User: How can a nanobody grip a site where greasy helical side chains lie beside an exposed strand dotted with acids? The target is a bacterial site-specific recombinase, possibly just one domain.

Target: MENNGLFCTASTILEDTLKEKIVEAINVAVSGKNSFLAILKKNIETVLSEDLDESTAGIDKRLEELQTELIQKANLKEEYNNIVNEIYRLRDLRQETLSRNALRQDKRDRIAEMTDFLNTQTGDITEFDDKLVRKLIEKVIVYDDRLVVEFKSGLEIEVNL

Starting nanobody: QVQLQESGGGLVQAGGSLRLSCAASGTTFSIYQMGWYRQAPGKERELVASIDEDGDTNYADSVKGRFTISRDNAKNTVYLQMNSLKPEDTAVYYCAVLARKRGDSFGYRFYWGQGTQVTVSS

In silico complex, binder last:
């Protein structure tokens, strides 16, 4: 703290200002909820839908075939290094596929939380609510003359300082 | 970033008309939706009207039939024709733009202007 009586409230003023601007950003979203609900629905339907999730069925079938071939090669005392290498490659690919699907599902969940908030909120919020902010907001980027409030749903709202 | 230039506010008698316009400039985003918010003293901010890039519109119930939103996509300009104005329409009117980040399928950024005063006297 650089405060020596003349500046004792500097960090408190900045924190209170930040909270007020975060509340302002949430209230912009509430005020425009019909427009933002339409955007969130479009994102789910066109970009983040479950129909875009990647299947692992082909990978799983090929892994089963390779595991059968491995046992046969081992029983015949034949070389099987190529089969082992392909099994590892496919297991890595499968994990990458599941990770991409999980990320897509997380984005769908974030949009659903925002959608539920907007559908249930009937007026402006009047004070900073830490639980609500943690639920809806990904981060706040501070610039000299403005804040950018990034919501977990992908909505970004800029407010002036 | 997106810069917004509002014009067209002023003082008008009840029953009169005003036309607001707002030009958006900037190059790093595609403009997806444009619209107008308003806030009267002591009241909550409300969305008045919005229009997307396909021309689909949305209006607050309090202005349906009296206000008409339109946009010129070539100029990135949105207009609000306000007819049959009432004292209750007195507010600061804010241009608003919802822009999609270029190359980002998930994120949208919301901008608004500094506002233009509309005053409707009886």
């Amino acid at each position: 703290m650089e405060n020596n009586g003349l500046f004792c409230t500097a960090s408190t003023i900045l924190e209170d200002t930040l909270k007020e601007k975060i509340v302002e950003a949430i209230n912009v979203a509430v005020s425009g909820k019909n427009s933002f609900l339409a955007i969130l629905k479009k994102n789910i339907e066109t970009v983040l839908s479950e129909d875009l999730d990647e299947s692992t069925a082909g990978i799983d079938k090929r892994l089963e075939e390779l595991q059968t071939e491995l046992i046969q090669k081992a029983n015949l005392k034949e070389e099987y290094n190529n089969i082992v290498n392909e099994i590892y490659r496919l297991r890595d690919l499968r994990q990458e596929t599941l990770s991409r699907n999980a990320l897509r599902q997380d984005k769908r969940d974030r949009i659903a939380e925002m959608t539920d908030f907007l559908n249930t909120q009937t007026g402006d919020i009047t004070e900073f609510d830490d639980k609500l902010v943690r639920k809806l907001i990904e981060k706040v980027i501070v610039y000299d003359d403005r804040l950018v409030v990034e919501f977990k749903s992908g909505l970004e709202i800029e407010v002036n300082l | 970033q997106v810069q917004l230039q509002e014009s067209g506010g002023g003082l008008v008698q009840a029953g009169g008309s005003l036309r607001l316009s707002c030009a958006a400039s900037g190059t790093t985003f595609s403009i997806y939706q444009m619209g107008w918010y308003r806030q009267a003293p002591g009241k909550e901010r409300e969305l008045v009207a919005s229009i997307d890039e396909d021309g689909d519109t949305n209006y607050a119930d309090s202005v349906k039939g009296r206000f008409t939103i339109s946009r010129d996509n070539a100029k990135n300009t949105v207009y609000l024709q306000m007819n049959s104005l009432k004292p209750e329409d007195t507010a600061v009117y804010y241009c608003a733009v919802l822009a999609r980040k270029r190359g980002d399928s998930f994120g949208y950024r919301f901008y608004w202007g500094q506002g233009t005063q509309v005053t409707v006297s009886s």

Advisor: It has to cover nonpolar surface while satisfying nearby charges and backbone groups. Every structure and outcome here is computed, not measured. Numbering runs sequentially along each chain, without an antibody scheme.

User: Is predicted binding better after L98Y?

Advisor: No, it's worse. The binder's Leu98, in CDR3, rests against the target's Phe36 and Ile39. With tyrosine, no reliable pose emerges, perhaps because a larger, polar-tipped ring fits this greasy spot poorly.

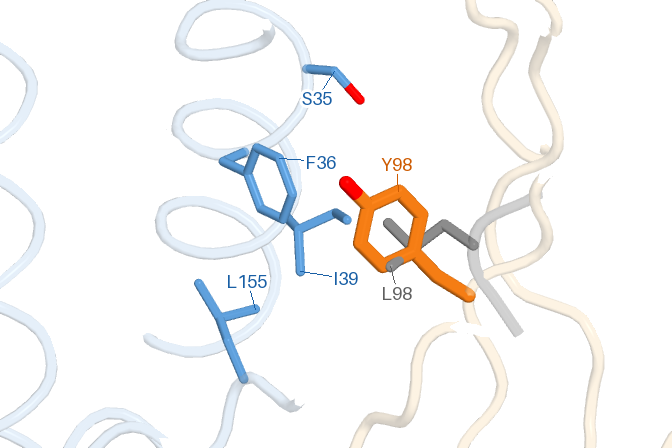
L98Y near target Phe36 and Ile39, with the old side chain gray, the new one orange and target residues blue. Dashes in these pictures mark polar contacts in a single prediction; the text counts only contacts that most of the models share.

User: Is the Y108R variant a stronger predicted binder than the template, our best design so far?

Advisor: No, weaker. CDR3's Tyr108 lies against target Ile39 and Asn43, hydrogen-bonds to Asn43, and pairs its backbone with Gly154 and Glu156. Arginine leaves the docking uncertain, suggesting that the ring helps seat the loop.

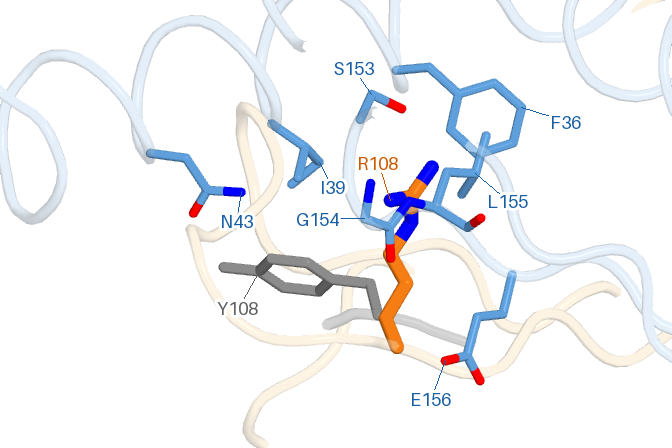
Y108R overlaid on the template's pose, near target Ile39, Asn43, Gly154 and Glu156.

User: Does N58F with L98H retain, exceed or fall short of the template's modelled binding?

Advisor: It falls short. CDR2's Asn58 only grazes target Asn34 and Ser35, while histidine puts a polar ring where leucine met Phe36 and Ile39. No dependable pose results. Round one casts suspicion on L98H, but neither replacement is isolated.

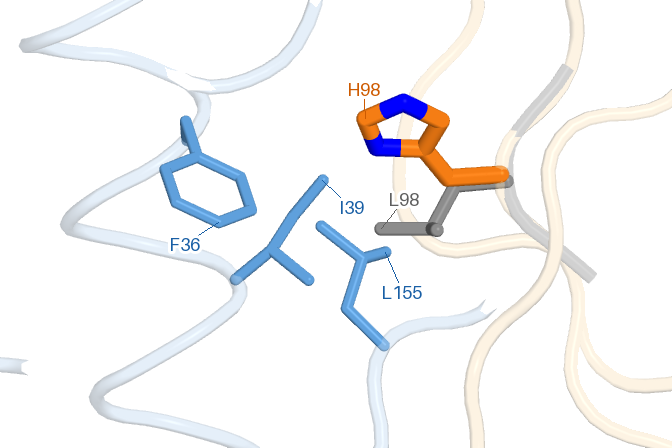
L98H beside target Phe36, Ile39 and Leu155.

User: Is binding expected to improve after Y108N?

Advisor: No, to worsen, and the binder's placement is again uncertain. Asparagine can hydrogen-bond but probably cannot cover target Ile39 as tyrosine does. The starting sequence remains the template.

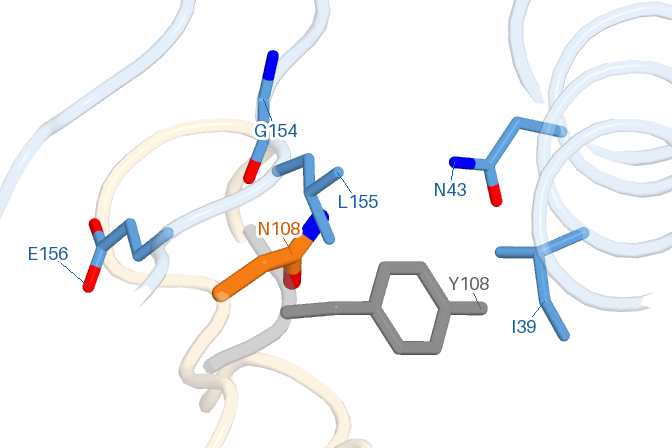
Y108N overlaid on the template's pose, near target Ile39 and Asn43.

User: Is S105L a stronger predicted binder?

Advisor: Yes, far stronger, and it becomes the template. In CDR3, serine merely brushed target Asn43, whereas leucine reaches Val47. That nonpolar contact plausibly helps, though it hardly explains so large a gain, especially as binder Phe110 loses its backbone bond to target Glu158.

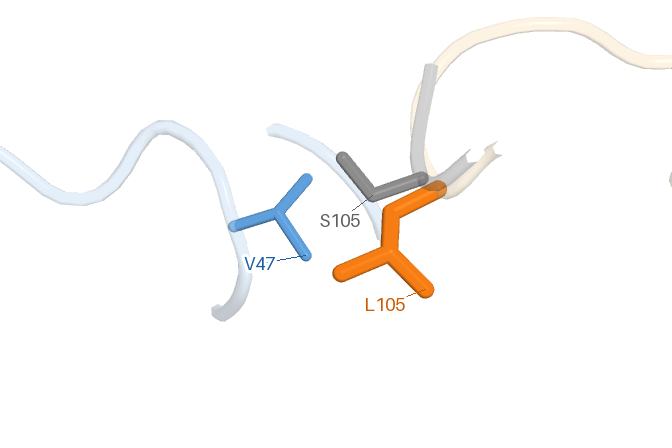
S105L beside target Val47.

User: How does Q33I with F106L compare in the predictions?

Advisor: It falls short. In CDR1, isoleucine trades glutamine's hydrogen bond to target Ser35 for contact with Ile39. CDR3's Phe106 nestles among target Leu48, Lys107, Ile111, Ser153 and Gly154. Leucine loses the last three and, though touching Asn43, the backbone bond to it. That may be the cost, but the replacements come together.

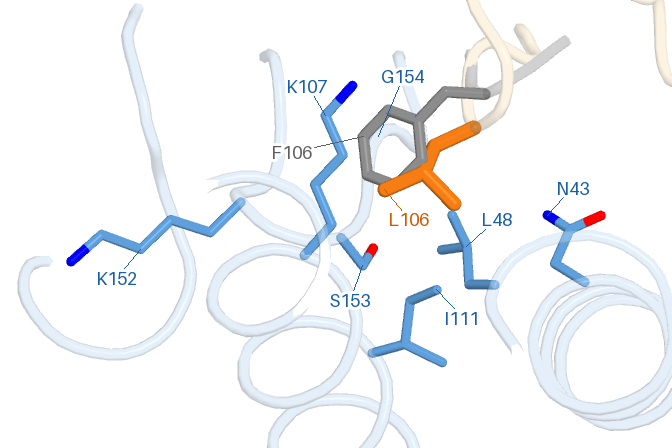
F106L among target Asn43, Leu48, Lys107 and Ile111.

User: Is modelled binding better after Y32D?

Advisor: Not better; about the same, so the template stays. CDR1's Tyr32 leans on target Ile39, which aspartate scarcely reaches. Meanwhile, framework Tyr37 gains hydrogen bonds to the target backbone at Gly32 and Ser35. Either these compensate or the ring contributes little.

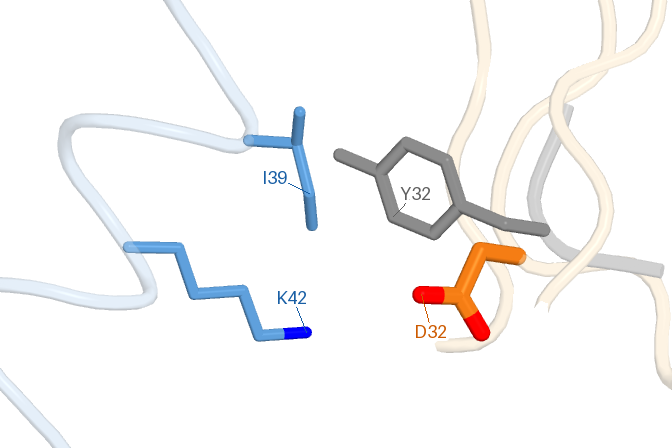
Y32D near target Ile39 and Lys42.

User: Is the variant with Q33Y and G107Q predicted to bind more strongly?

Advisor: No, more weakly. Tyr33 contacts target Ser35 and Ala38 but drops the hydrogen bond. CDR3's new Gln107 only skims target Glu150, Gly154 and Glu156, and binder Arg109 loses touch with target Val148. The loop may need glycine's flexibility, though either replacement could be responsible.

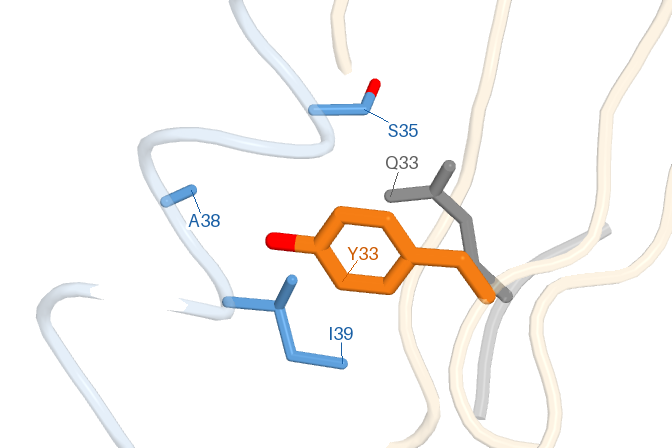
Q33Y beside target Ser35, Ala38 and Ile39.

User: Does F29S with R109K retain, exceed or fall short of the template's predicted binding?

Advisor: It exceeds it, and both are carried forward. CDR1 position 29 makes no lasting target contact either way. In CDR3, Arg109 touched target Val148 and formed a salt bridge with Glu156; lysine leaves Val148 and bridges both Glu156 and Glu158. Framework Trp112 also gains a bond to Glu158's backbone. Better charge pairing is plausible, but F29S could act indirectly.

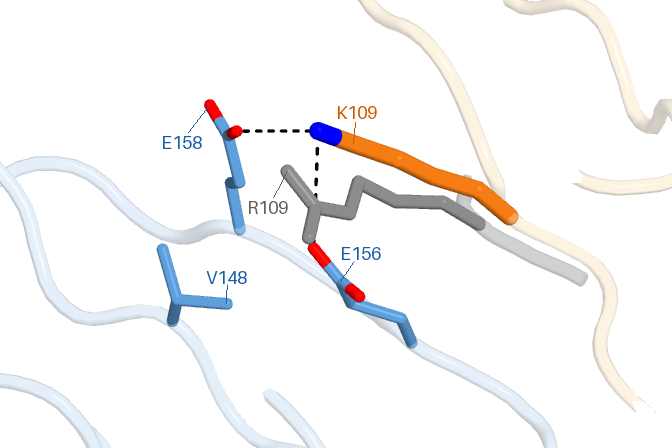
R109K near target Val148, Glu156 and Glu158.

User: Is predicted binding better after L98Y on this template?

Advisor: No, far worse. Leucine's fit against target Phe36 and Ile39 again gives way to an uncertain pose. Gains elsewhere apparently cannot offset tyrosine here.

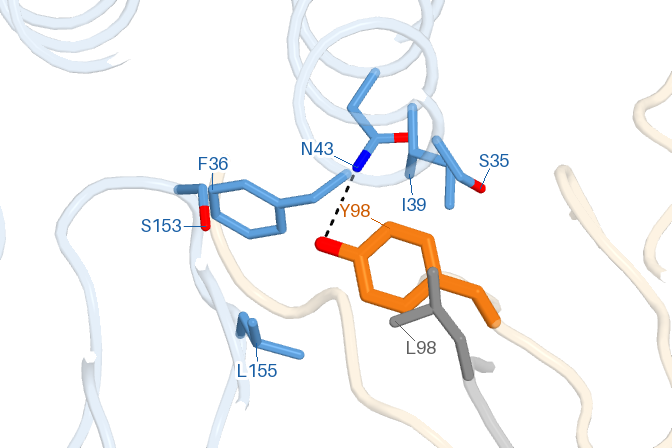
L98Y near target Phe36, Ile39 and Leu155.

User: Is Y32P a stronger binder in the models?

Advisor: No, roughly equivalent, and it isn't kept. Proline still meets target Ile39. Binder Phe110 gains contact with target Ile157, while Tyr108 loses side contacts with Leu40, Gly154 and Leu155. Position 32 seems tolerant.

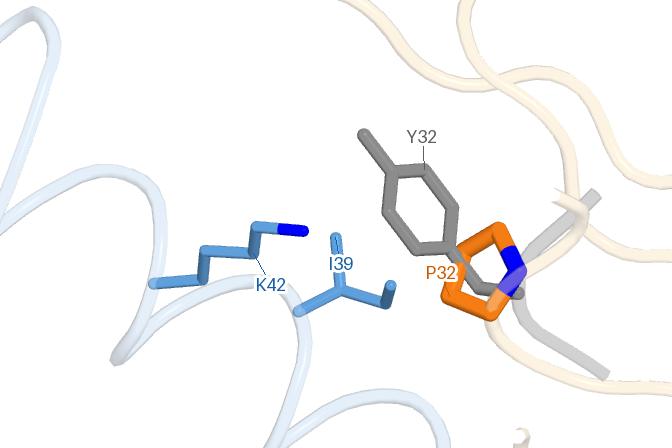
Y32P near target Ile39 and Lys42.

User: Where does Q33I with F110L stand in predicted binding?

Advisor: It exceeds the template and takes its place. Ile33 touches target Ser35 without glutamine's hydrogen bond. In CDR3, Leu110 exchanges phenylalanine's contacts with target Val28 and Phe36 for Ile157, keeping the backbone pairing with Glu156. Binder Asn58 gains a hydrogen bond to target Asn34. The smaller side chain may settle better against the strand, but neither replacement earns separate credit.

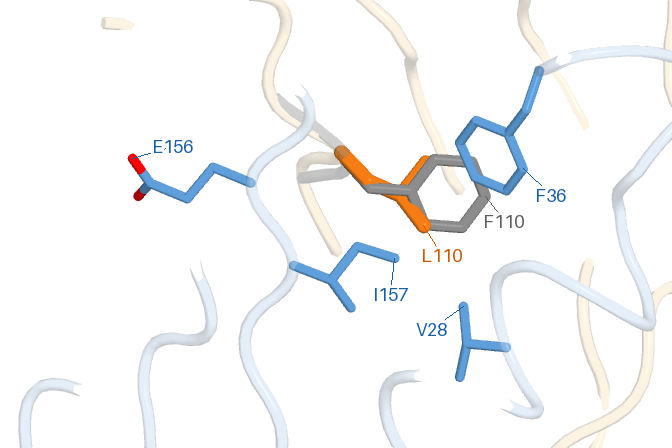
F110L among target Val28, Phe36, Glu156 and Ile157.

User: Is binding expected to be better after K101R with F106V?

Advisor: No, far worse. CDR3's Arg101 keeps lysine's salt bridge to target Glu156 and adds Glu150. Val106, however, loses the backbone bond to target Asn43 and contact with Leu48, Lys107 and Ile111, only grazing Ser153 and Gly154. The vacated pocket probably outweighs the extra charge pair.

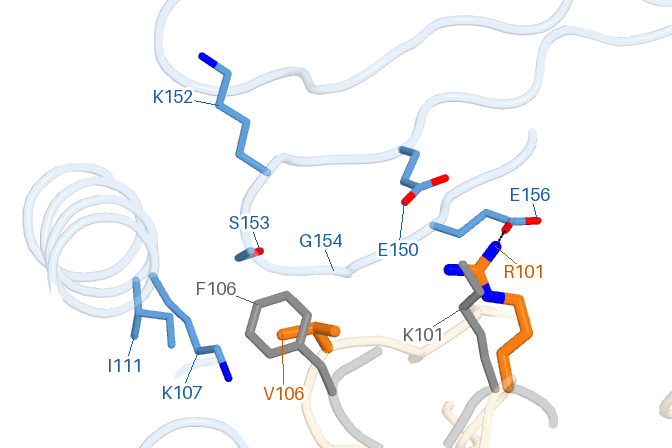
F106V and K101R near target Lys107, Ile111, Glu150 and Glu156.

User: Is L105F with F106D a stronger predicted binder?

Advisor: No, about equivalent, so the template stands. Leu105 by now only brushes target Val47, whereas Phe105 covers Val47 and Leu48. Asp106 gives up most of the ring's contacts but keeps the Asn43 backbone bond and forms a salt bridge with target Lys107. The pair may be sharing Phe106's former job.

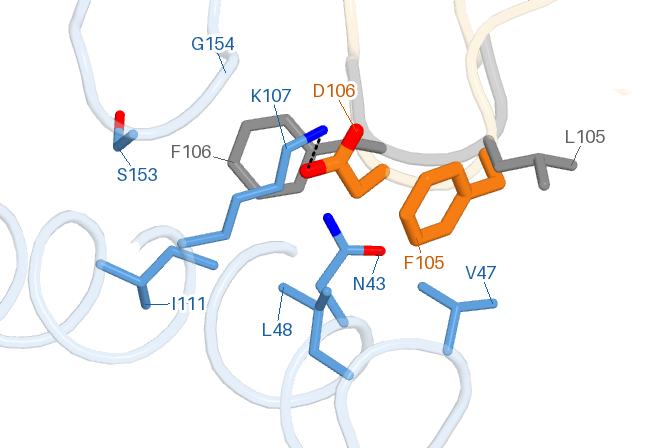
F106D and L105F near target Asn43, Val47, Leu48 and Lys107.

User: Does Y32L with L105P retain, exceed or fall short of the modelled binding?

Advisor: It roughly retains it, and isn't adopted. Leu32 keeps target Ile39 but loses tyrosine's contact and hydrogen bond with Lys42. Pro105 skims target Asn43 and Val47, while binder Tyr108 regains Leu40 and Gly154. Close contact with Val47 evidently isn't essential.

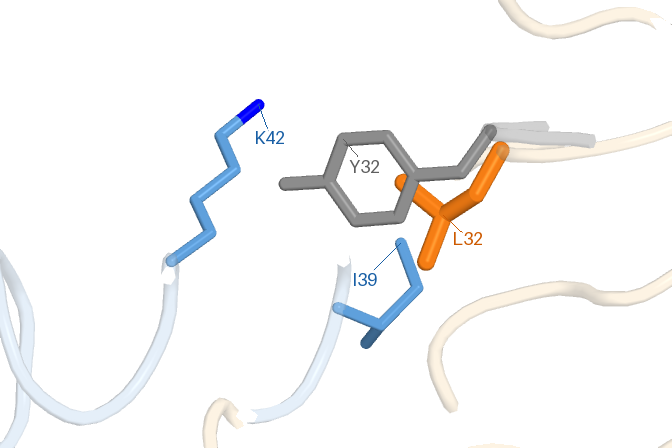
Y32L near target Ile39 and Lys42.

User: Is predicted binding better after I33F with N58V?

Advisor: Not better; essentially unchanged, as is the template. Phe33 extends from target Ser35 to Phe36, while Val58 still touches Asn34 but cannot hydrogen-bond through its side chain. Gain and loss may cancel.

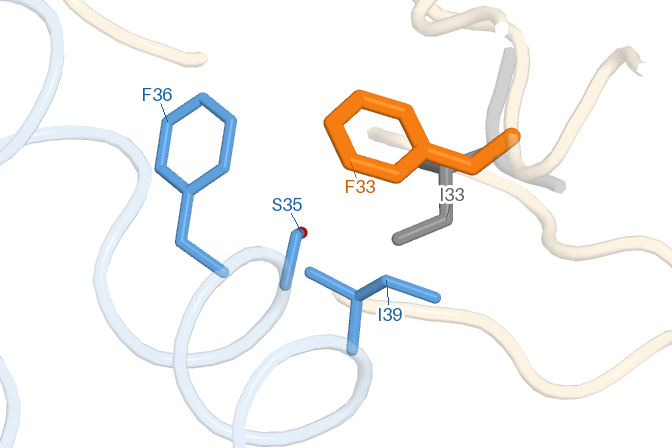
I33F beside target Ser35, Phe36 and Ile39.

User: Is L98Q with L110K expected to be a stronger binder?

Advisor: No, far weaker, with no trustworthy pose. Leu98 lay against target Phe36 and Ile39, and Leu110 against Ile157. Burying an amide and a charge there would probably cost hydration with little return, though their shares cannot be separated.

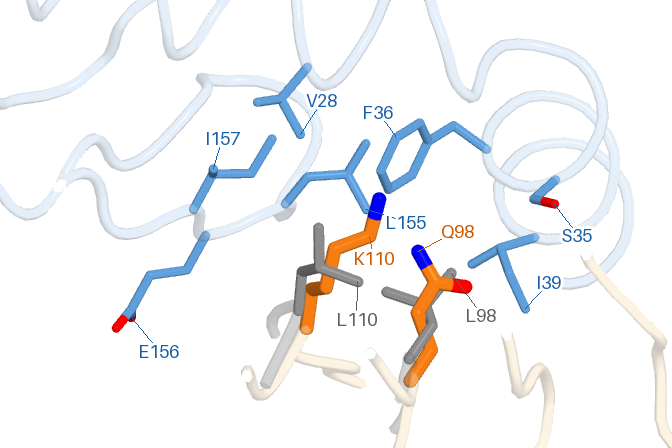
L110K and L98Q overlaid on the template's pose, near target Phe36, Ile39 and Ile157.

User: How does L105V with F106Y compare in predicted binding?

Advisor: It roughly retains it, leaving the template in place. Val105 sits against target Val47. Tyr106 keeps Leu48, Lys107, Gly154 and the Asn43 backbone bond, but loses Ile111 and Ser153. A similar ring seems to preserve enough of the fit.

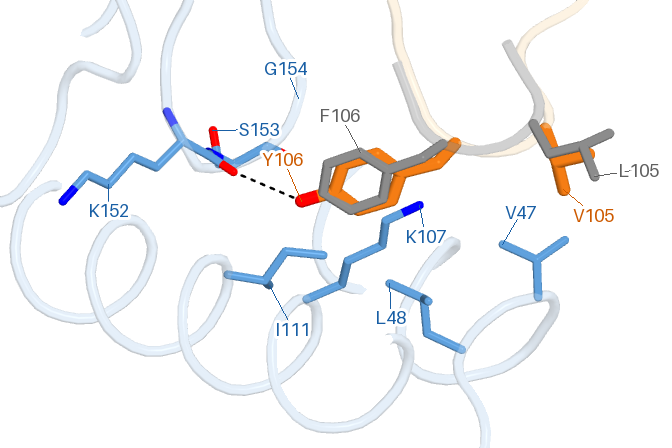
L105V and F106Y near target Val47, Leu48, Lys107 and Gly154.

User: Which design is best overall, and what does this target want?

Advisor: The round twelve template, carrying F29S, Q33I, S105L, R109K and F110L. It has a confidently modelled interface and is predicted to bind far better than the start.

Final nanobody: QVQLQESGGGLVQAGGSLRLSCAASGTTSSIYIMGWYRQAPGKERELVASIDEDGDTNYADSVKGRFTISRDNAKNTVYLQMNSLKPEDTAVYYCAVLARKRGDLFGYKLYWGQGTQVTVSS

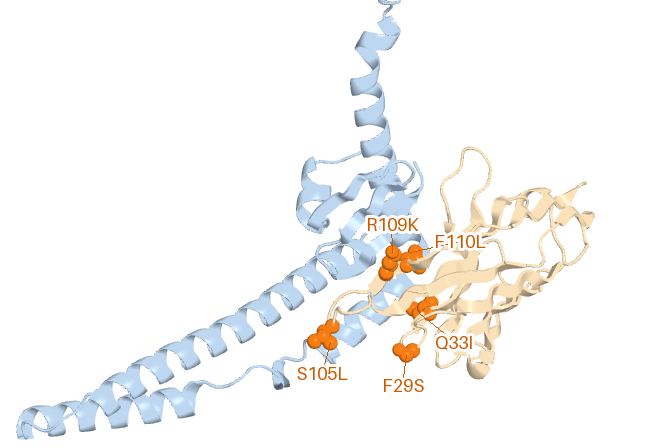
The final complex, with the target pale blue, the binder pale orange and side chains that differ from the start as orange spheres.

Advisor: The predictions favor a CDR3 that spans helix and strand. Keep leucine at binder position 98 against target Phe36 and Ile39, and tyrosine at 108 against Ile39 and Asn43. Binder residues 108 and 110 pair their backbones with the strand, with a nonpolar side chain at 110 and lysines at 101 and 109 meeting its glutamates.

They also favor leucine over serine at 105, where other nonpolar residues pass in combination. Position 106 suits an aromatic ring, or aspartate facing target Lys107 when Phe105 accompanies it; the tolerated variants all keep the backbone bond to Asn43. Binder position 32 is permissive.

Avoid polar or bulkier residues at 98 and arginine or asparagine at 108. On the evidence of paired replacements only, also avoid leucine or valine at 106 and lysine at 110.